Designing an antibody Fv against a Bacteroidales ClpS domain

A helical aspartate, approached by a run of antibody backbone, marks this site on the adaptor protein ClpS core domain-containing protein from a Bacteroidales bacterium. All structures and binding effects described here are computed, with none measured.

Target sequence: MGDIYGESNPEEVSCIDSLSEEGNELILFNDNIHTFEYVIDCLVAICSLSYEQASNCAYIVDRKGLCTVKHGSYDELLVMYHALVEKDLKVEIR

Starting Fv: VH: QVQLQESGPGLVAPSQSLSITCTVSGFSLDDYFVNWVRQPPGKGLEWLGMIGARGNTNYNSALKSRLSISKDNSKSQVFLKMNSLHTDDTARYYCARMDVVVLPYWGQGTTVTVSS VL: DIVLTQSPASLSASVGETVTITCRASGNVYKGLAWYQQKQGKSPQLLVYYADKLKDGVPSRFSGSGSGTQYSLKINSLQPDDFGSYYCQHHGWSSTFGGGTKLEIK

A model of the two together, with the target as the first chain:
């Protein structure tokens, strides 16, 4: 019996804070492992960001340690979350 | 054991609405997404849309204006509604459970014929 | 939306042959691609996910490959049970299927 989109605790990851039912955020964290180009490509492909938006997010992550890369419904962001985790990127849904 | 079963009207007149129910067992709709896919006779698979564990939906952009997907977790049922039917909406309609991002479990499908 | 173009639309092959079916995406899908087999009168069955990962229980004569916009499903040493239709799918929050490839056994 599988769980919803990966590990048994996706709700635990997304519920660091008591989130509202709307306005969820997908947050990317700095990992100091992946190149800017790798991160940008993943954000463009998985989160449908423009190259400029993805570049800005990668820059912010590098300088501030984290960046909100997408807003959306929980279910939409969960699909993106799993795809980014498959790319070995550190993400959370808030 | 994971099972999905579609139940629909069989024959529907053009311009009317289609309602299909997907009844699931062996898993909770609170934990899994369900997708709807159709297949016209002799043709390929066409994704219609999905409903997520928390009830959020997304639809095939070409059909979005005519589609509505909803569910009732307490009855283990997912509902597909399609308005303004045309004869080319004749197809076998499937529901499928989404595991992560793929569809390993499908119902047997139900055939809907749109004809005068 | 991503458009997937499969080729060939149909092919005939003999038992024991090796065939390759291709799926071209209108944009980079970063291996977010699955393959399904559909036998006559049956529901689709998942074969491959994330472009090259074989679903448990699928024979190893099936393999997927590709990156970017170009993806392939290879079937080594065809068996009688392999005839039917094959579909690629771009998986995600918005999903699409390729047009299908009908494989007929001579």
């Amino acid at each position: 019996m599988g769980d919803i989109y990966g590990e048994s605790n996706p709700e635990e990851v997304s519920c660091i804070d008591s989130l509202s039912e709307e306005g969820n955020e997908l947050i990317l964290f700095n990992d100091n492992i992946h190149t800017f180009e790798y991160v940008i490509d993943c954000l463009v492909a998985i989160c449908s960001l423009s190259y400029e938006q993805a570049s800005n997010c990668a820059y912010i992550v590098d300088r501030k340690g984290l960046c909100t890369v997408k807003h959306g419904s929980y279910d939409e962001l969960l699909v993106m979350y799993h795809a980014l985790v498959e790319k070995d990127l550190k993400v959370e849904i808030r | 054991q994971v099972q999905l079963q579609e139940s629909g009207p069989g024959l529907v007149a053009p311009s009317q609405s289609l309602s299909i129910t997907c009844t699931v067992s062996g898993f909770s709709l609170d934990d899994y997404f369900v997708n709807w896919v159709r297949q016209p006779p002799g043709k390929g698979l066409e994704w219609l849309g999905m409903i997520g564990a928390r009830g959020n939906t997304n639809y095939n952009s070409a059909l979005k204006s005519r589609l509505s997907i909803s569910k009732d977790n307490s009855k283990s049922q997912v509902f597909l509604k399609m308005n303004s039917l045309h004869t080319d909406d004749t197809a076998r309609y499937y529901c499928a459970r989404m595991d992560v991002v793929v569809l390993p479990y499908w119902g047997q499908g139900t055939t809907v014929t749109v004809s005068s | 939306d991503i458009v997937l173009t499969q080729s060939p639309a149909s092919l005939s092959a003999s038992v024991g042959e090796t065939v390759t079916i291709t799926c071209r995406a209108s944009g980079n899908v970063y291996k977010g691609l699955a393959w399904y087999q559909q036998k006559q009168g049956k529901s689709p069955q998942l074969l491959v996910y994330y472009a090259d990962k074989l679903k448990d229980g699928v024979p190893s004569r099936f393999s997927g490959s590709g990156s970017g916009t170009q993806y392939s499903l290879k079937i080594n040493s065809l068996q009688p049970d392999d005839f039917g239709s094959y579909y690629c799918q771009h998986h995600g929050w918005s999903s699409t299927f390729g047009g299908g490839t009908k494989l007929e056994i001579k």

Binder residues carry H: or L: for the heavy or light chain, and target residues have no prefix. Numbering is sequential along each chain. Initially, CDR-H2 hydrogen bonds to that aspartate, D75, while H:F33 and L:W93 lie against it and V79. H:V100 meets H82, L:Y50 meets E86, and L:Y30 rests on D41 and A45.

Trial 1. With H:G52S/G55R installed, the Fv is predicted to be a far inferior binder. Both glycines lie in CDR-H2, where H:G52 grazes D75 and H:G55 hydrogen bonds to it through the backbone. The variant has no reliable pose. Added side chains may crowd the loop, though neither can be blamed alone.

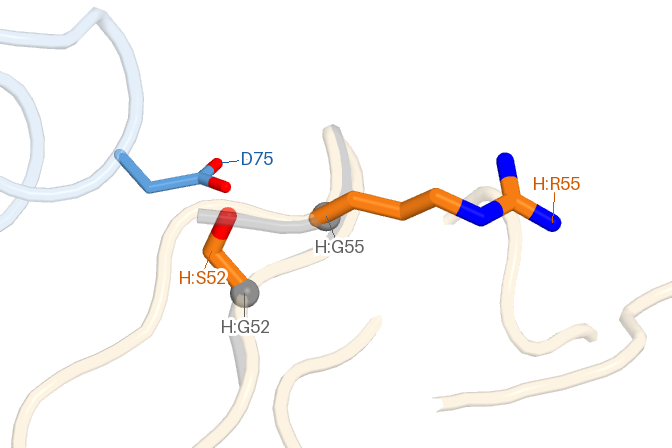
H:G52S/G55R near D75, overlaid on the earlier pose, with old side chains gray, new ones orange and target residues blue. The close-ups each come from a single predicted structure, whose polar contacts are dashed; the description keeps to bonds found in a majority of the models.

Trial 2. Upon H:V100I, the complex is expected to form about as readily. Valine and isoleucine both lean on H82 from CDR-H3, so the extra carbon appears to fit without adding much. Valine stays for now.

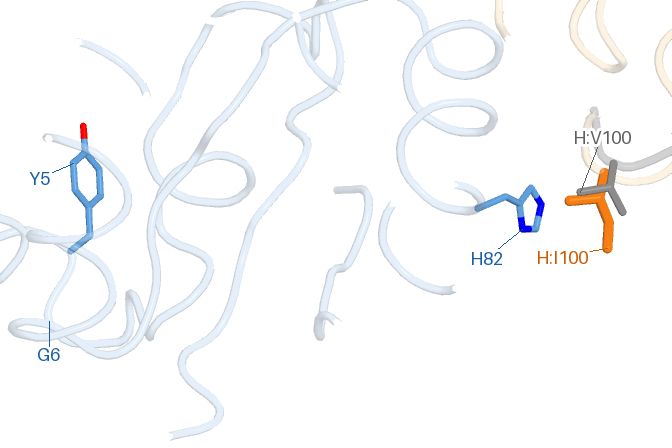
H:V100I with Y5, G6 and H82.

Trial 3. Carrying H:G52D, the binder is predicted to attach far less firmly. Light contact with D75 gives way to an uncertain placement of the whole Fv. A carboxylate beside D75 and E76 could be repelled, or this position may lack room for a side chain.

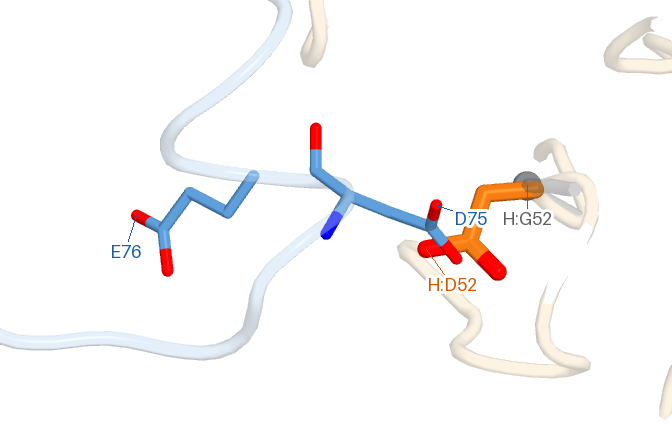
H:G52D near D75 and E76, overlaid on the earlier pose.

Trial 4. Should H:F33Y/L:G92F be adopted, the modelled hold on the target becomes much weaker. H:F33 in CDR-H1 covers D75, L78 and V79, while L:G92 in CDR-L3 just reaches V79. No dependable pose remains. A buried hydroxyl or a bulky new ring could each disrupt this patch.

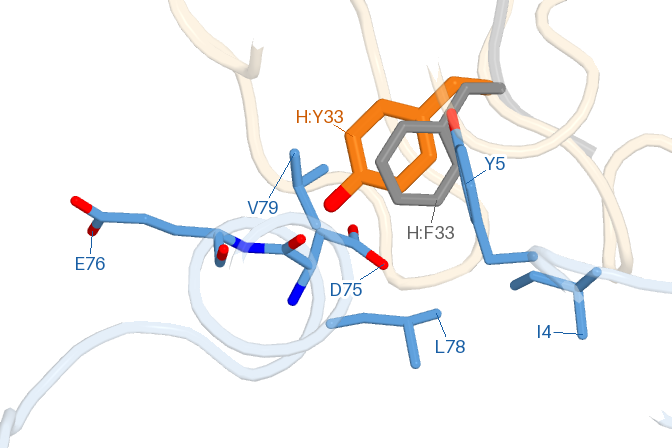
H:F33Y near D75, L78 and V79, overlaid on the earlier pose.

Trial 5. For H:N56G/V100I, the computed verdict is stabilizing, and this becomes the best design so far. H:I100 still touches H82. Glycine keeps the backbone bond to D75 but gives up asparagine's packing on S73 and D75 and its bond to the D75 backbone. Since H:V100I alone was neutral, H:N56G probably drives the gain. The lost contacts do not explain it, though glycine may ease the turn.

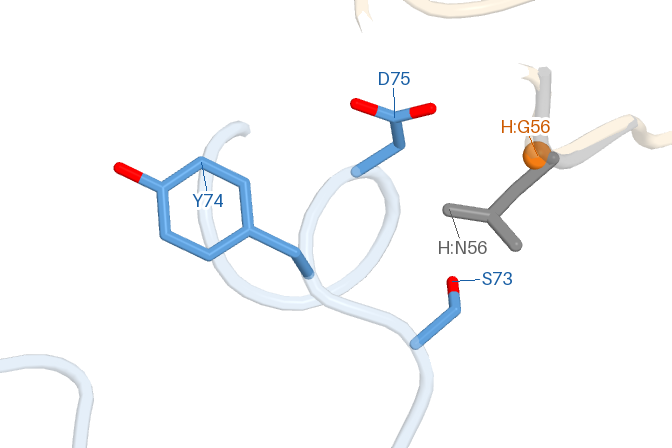
H:N56G with S73, Y74 and D75.

Trial 6. Against the target, H:T57S/L:Y50L is predicted to perform worse than the best design so far. Neither residue at H:57 makes lasting target contact. In CDR-L2, leucine lies against E86 as tyrosine did, but nearby L:K53 loses its salt bridge to E86, a plausible cost.

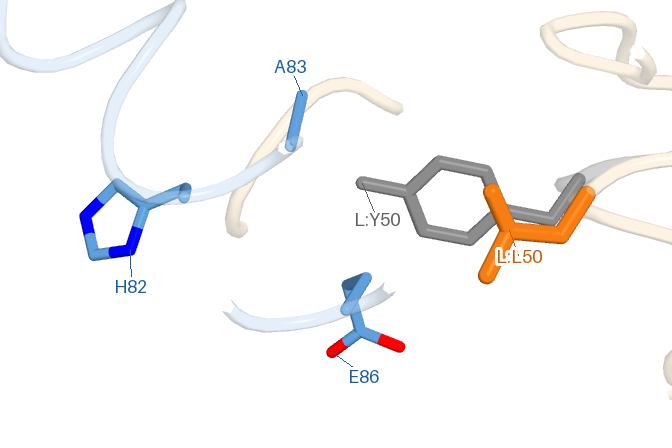
L:Y50L with H82, A83 and E86.

Trial 7. With L:W93R installed, the Fv is expected to be a much poorer binder. The CDR-L3 tryptophan spans D75, E76 and V79, whereas arginine yields no trustworthy pose. Despite the two acids, this surface seems to need a broad ring more than a positive charge.

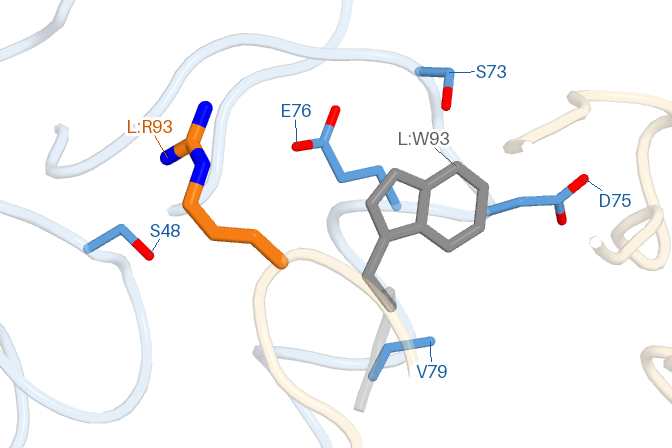
L:W93R near D75, E76 and V79, overlaid on the earlier pose.

Trial 8. Upon H:R54K/L:Y30R, the modelled complex forms far less readily. H:R54 lies along Y74 and bonds to D75 through its backbone, while L:Y30 in CDR-L1 covers D41 and A45. The variant cannot be placed with confidence. Lysine may pack less well, or arginine may suit the partly nonpolar A45 patch poorly.

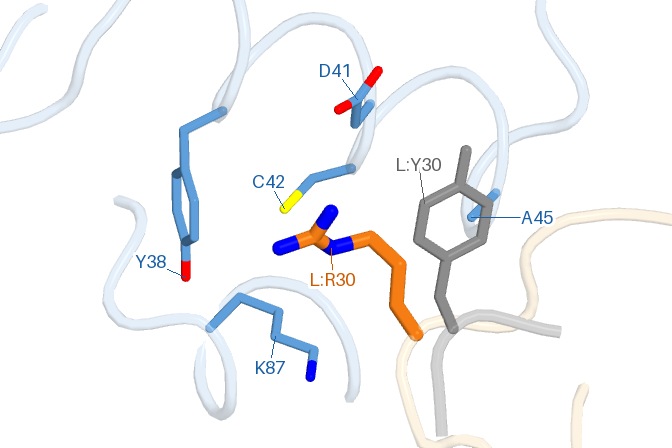
L:Y30R with Y38, D41, C42, A45 and K87.

Trial 9. Carrying H:G56T/L:G92M, the binder is predicted to attach about as firmly. Threonine keeps the backbone bond to D75 and adds a side-chain bond and packing there. Methionine extends to I46, V79 and A83, where glycine only brushed V79. These extra contacts bring no net benefit, and both glycines stay.

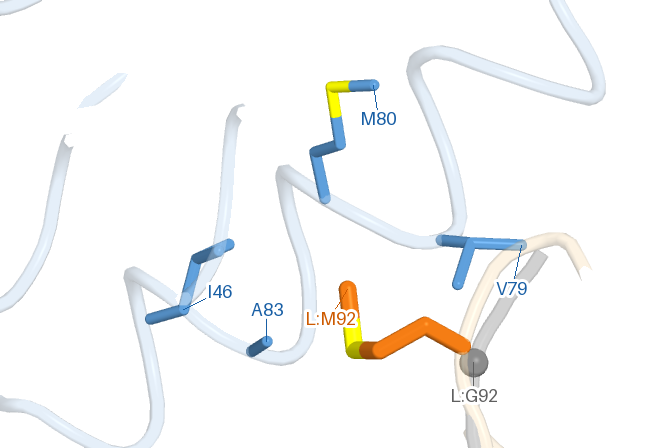
L:G92M with I46, V79, M80 and A83.

Trial 10. Should L:Y30F/K53R be adopted, the target is expected to be held more tightly, and both substitutions are carried forward. Phenylalanine keeps D41, trades A45 for Y38, C42 and K87, and has a backbone bond to K87. Arginine preserves the E86 salt bridge and adds packing against that residue. Either could supply the gain, which comes despite H:A53 losing its backbone bond to D75.

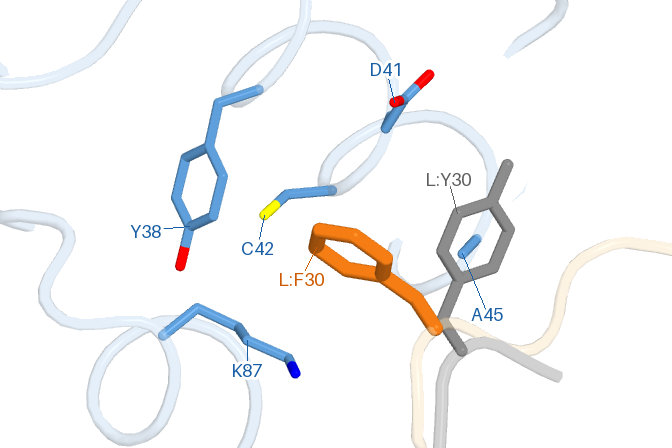
L:Y30F with Y38, D41, C42, A45 and K87.

Trial 11. On its own, L:F30L is computed to stabilize binding, giving a new best design so far. Leucine retains D41, C42 and the backbone bond to K87, regains A45, and gives up packing on Y38 and K87. L:R53 also stops packing against E86. A compact, branched hydrophobe may fit this helix face better than a ring.

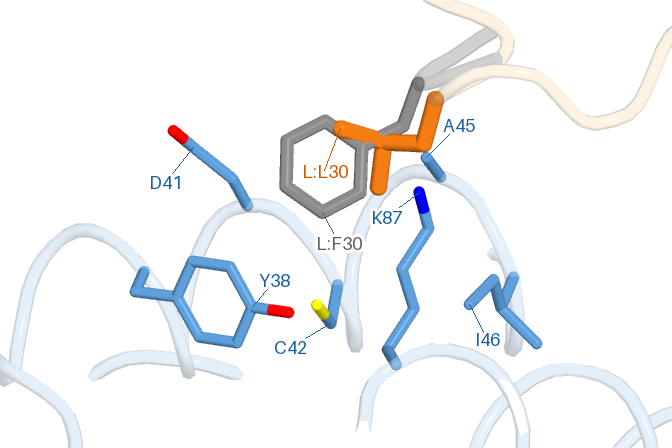
L:F30L with Y38, D41, C42, A45 and K87.

Trial 12. The H:R54Q/G56S variant is predicted to fall behind the best design so far. Glutamine keeps Y74, serine gains a hydrogen bond to S73, and both pack on D75 while retaining their backbone bonds. The contacts do not explain the decline, although removing a positive charge near an acidic surface could contribute.

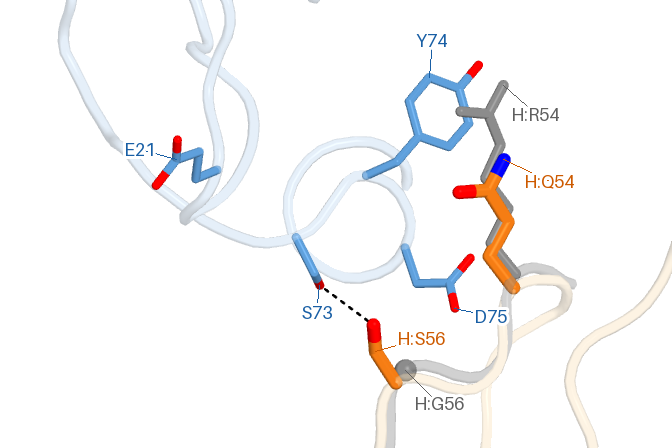
H:R54Q/G56S with E21, S73, Y74 and D75.

Trial 13. With H:F33H/L:Y50S installed, the Fv is modelled as an inferior binder. Histidine touches D75 and bonds to its backbone but leaves L78 and V79. Serine replaces tyrosine's packing on E86 with a hydrogen bond, and the L:R53 salt bridge disappears. The new polar contacts apparently fail to repay these losses.

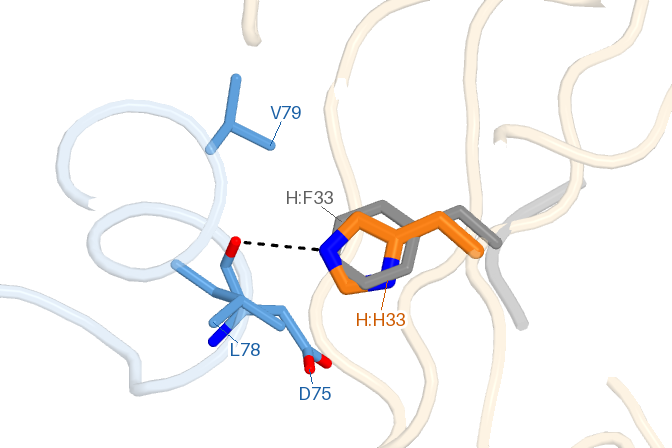
H:F33H with D75, L78 and V79.

Trial 14. Upon H:G52S/G56L, the complex is predicted to form much less readily. The Fv takes a different pose, in which serine bonds to D62 and leucine grazes it, replacing the glycines' contacts with D75. Every variant with a side chain at H:52 has fared badly, suggesting tight space, though leucine may share the blame.

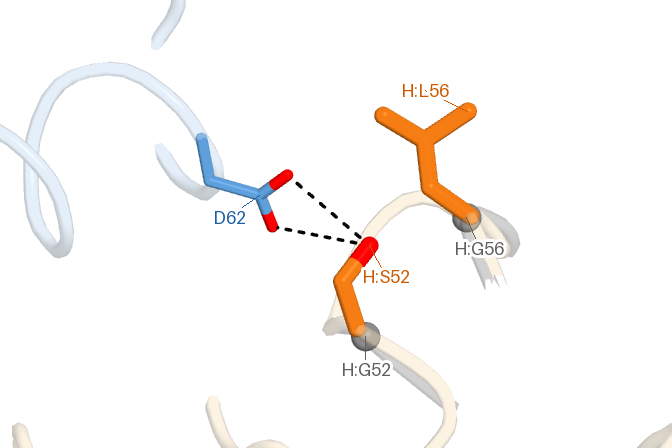
H:G52S/G56L near D62, with the earlier binder overlaid on the new pose.

Trial 15. Carrying L:Y49R/Y50D, the binder is expected to attach with similar firmness, and neither change is kept. Framework position L:49 has no stable target contact either way. Aspartate replaces ring packing with a like charge near E86. The contacts do not account for this tolerance, although the adjacent arginine might offset the charge.

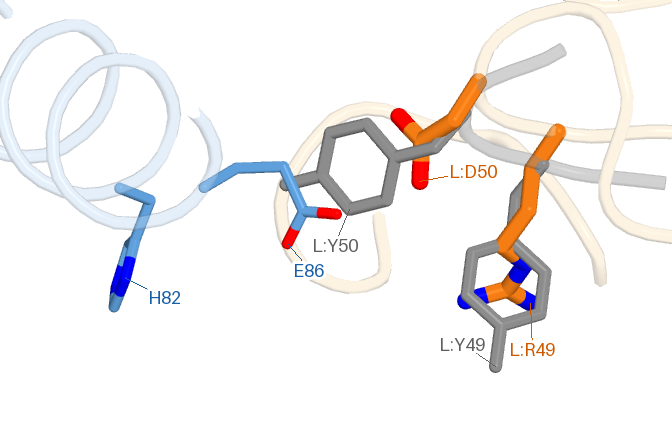
L:Y49R/Y50D with H82 and E86.

Trial 16. Should H:A53Y/V101G be adopted, the predicted hold on the target weakens. Alanine only skims D75, while tyrosine restores the backbone bond and reaches L78. Glycine loses valine's slight contact with V79. A looser CDR-H3 or a crowded CDR-H2 could outweigh the added contacts.

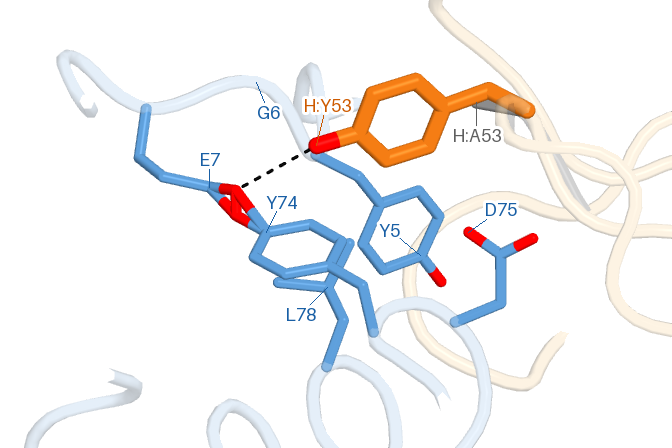
H:A53Y near Y74, D75 and L78, with the earlier binder overlaid on the new pose.

Trial 17. For H:G55N/L:L30F, the computed effect on binding is destabilizing. Asparagine keeps the backbone bond to D75, and phenylalanine adds packing on Y38 and K87 to leucine's contacts. Undoing the gain of trial 11 probably costs something, so the effect of H:G55N itself remains unclear.

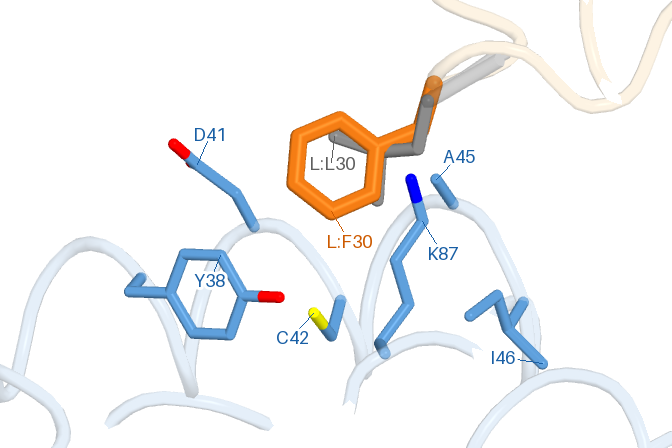
L:L30F with Y38, D41, C42, A45 and K87.

The best design overall comes from trial 11 and carries H:N56G/V100I and L:Y30L/K53R. It is predicted to bind far better than the starting Fv, with moderate confidence in the modelled interface.

Final Fv: VH: QVQLQESGPGLVAPSQSLSITCTVSGFSLDDYFVNWVRQPPGKGLEWLGMIGARGGTNYNSALKSRLSISKDNSKSQVFLKMNSLHTDDTARYYCARMDIVVLPYWGQGTTVTVSS VL: DIVLTQSPASLSASVGETVTITCRASGNVLKGLAWYQQKQGKSPQLLVYYADRLKDGVPSRFSGSGSGTQYSLKINSLQPDDFGSYYCQHHGWSSTFGGGTKLEIK

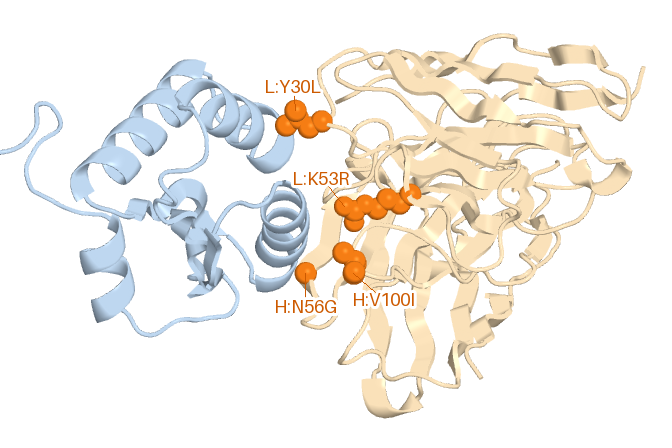
The final complex, with the target pale blue, the binder pale orange and side chains that differ from the start as orange spheres.

The predictions favor meeting D75 with backbone hydrogen bonds from H:R54, H:G55 and H:G56, with glycine also kept at H:52. Around V79 they favor the broad rings of H:F33 and L:W93, alongside H:M98, and H82 accepts valine or isoleucine at H:100. Leucine is the preferred residue tried at L:30, against D41, C42 and A45, with its backbone bonded to K87. E86 appears to want a salt bridge from L:53, while the needs of L:50 are less clear.

The predictions argue against side chains at H:52 and arginine at L:93. Evidence against polar replacements for H:F33 or losing H:R54 is weaker because it comes from paired substitutions. Extra contacts alone are a poor guide here, since both trial 5 and trial 11 improve predicted binding while shedding some.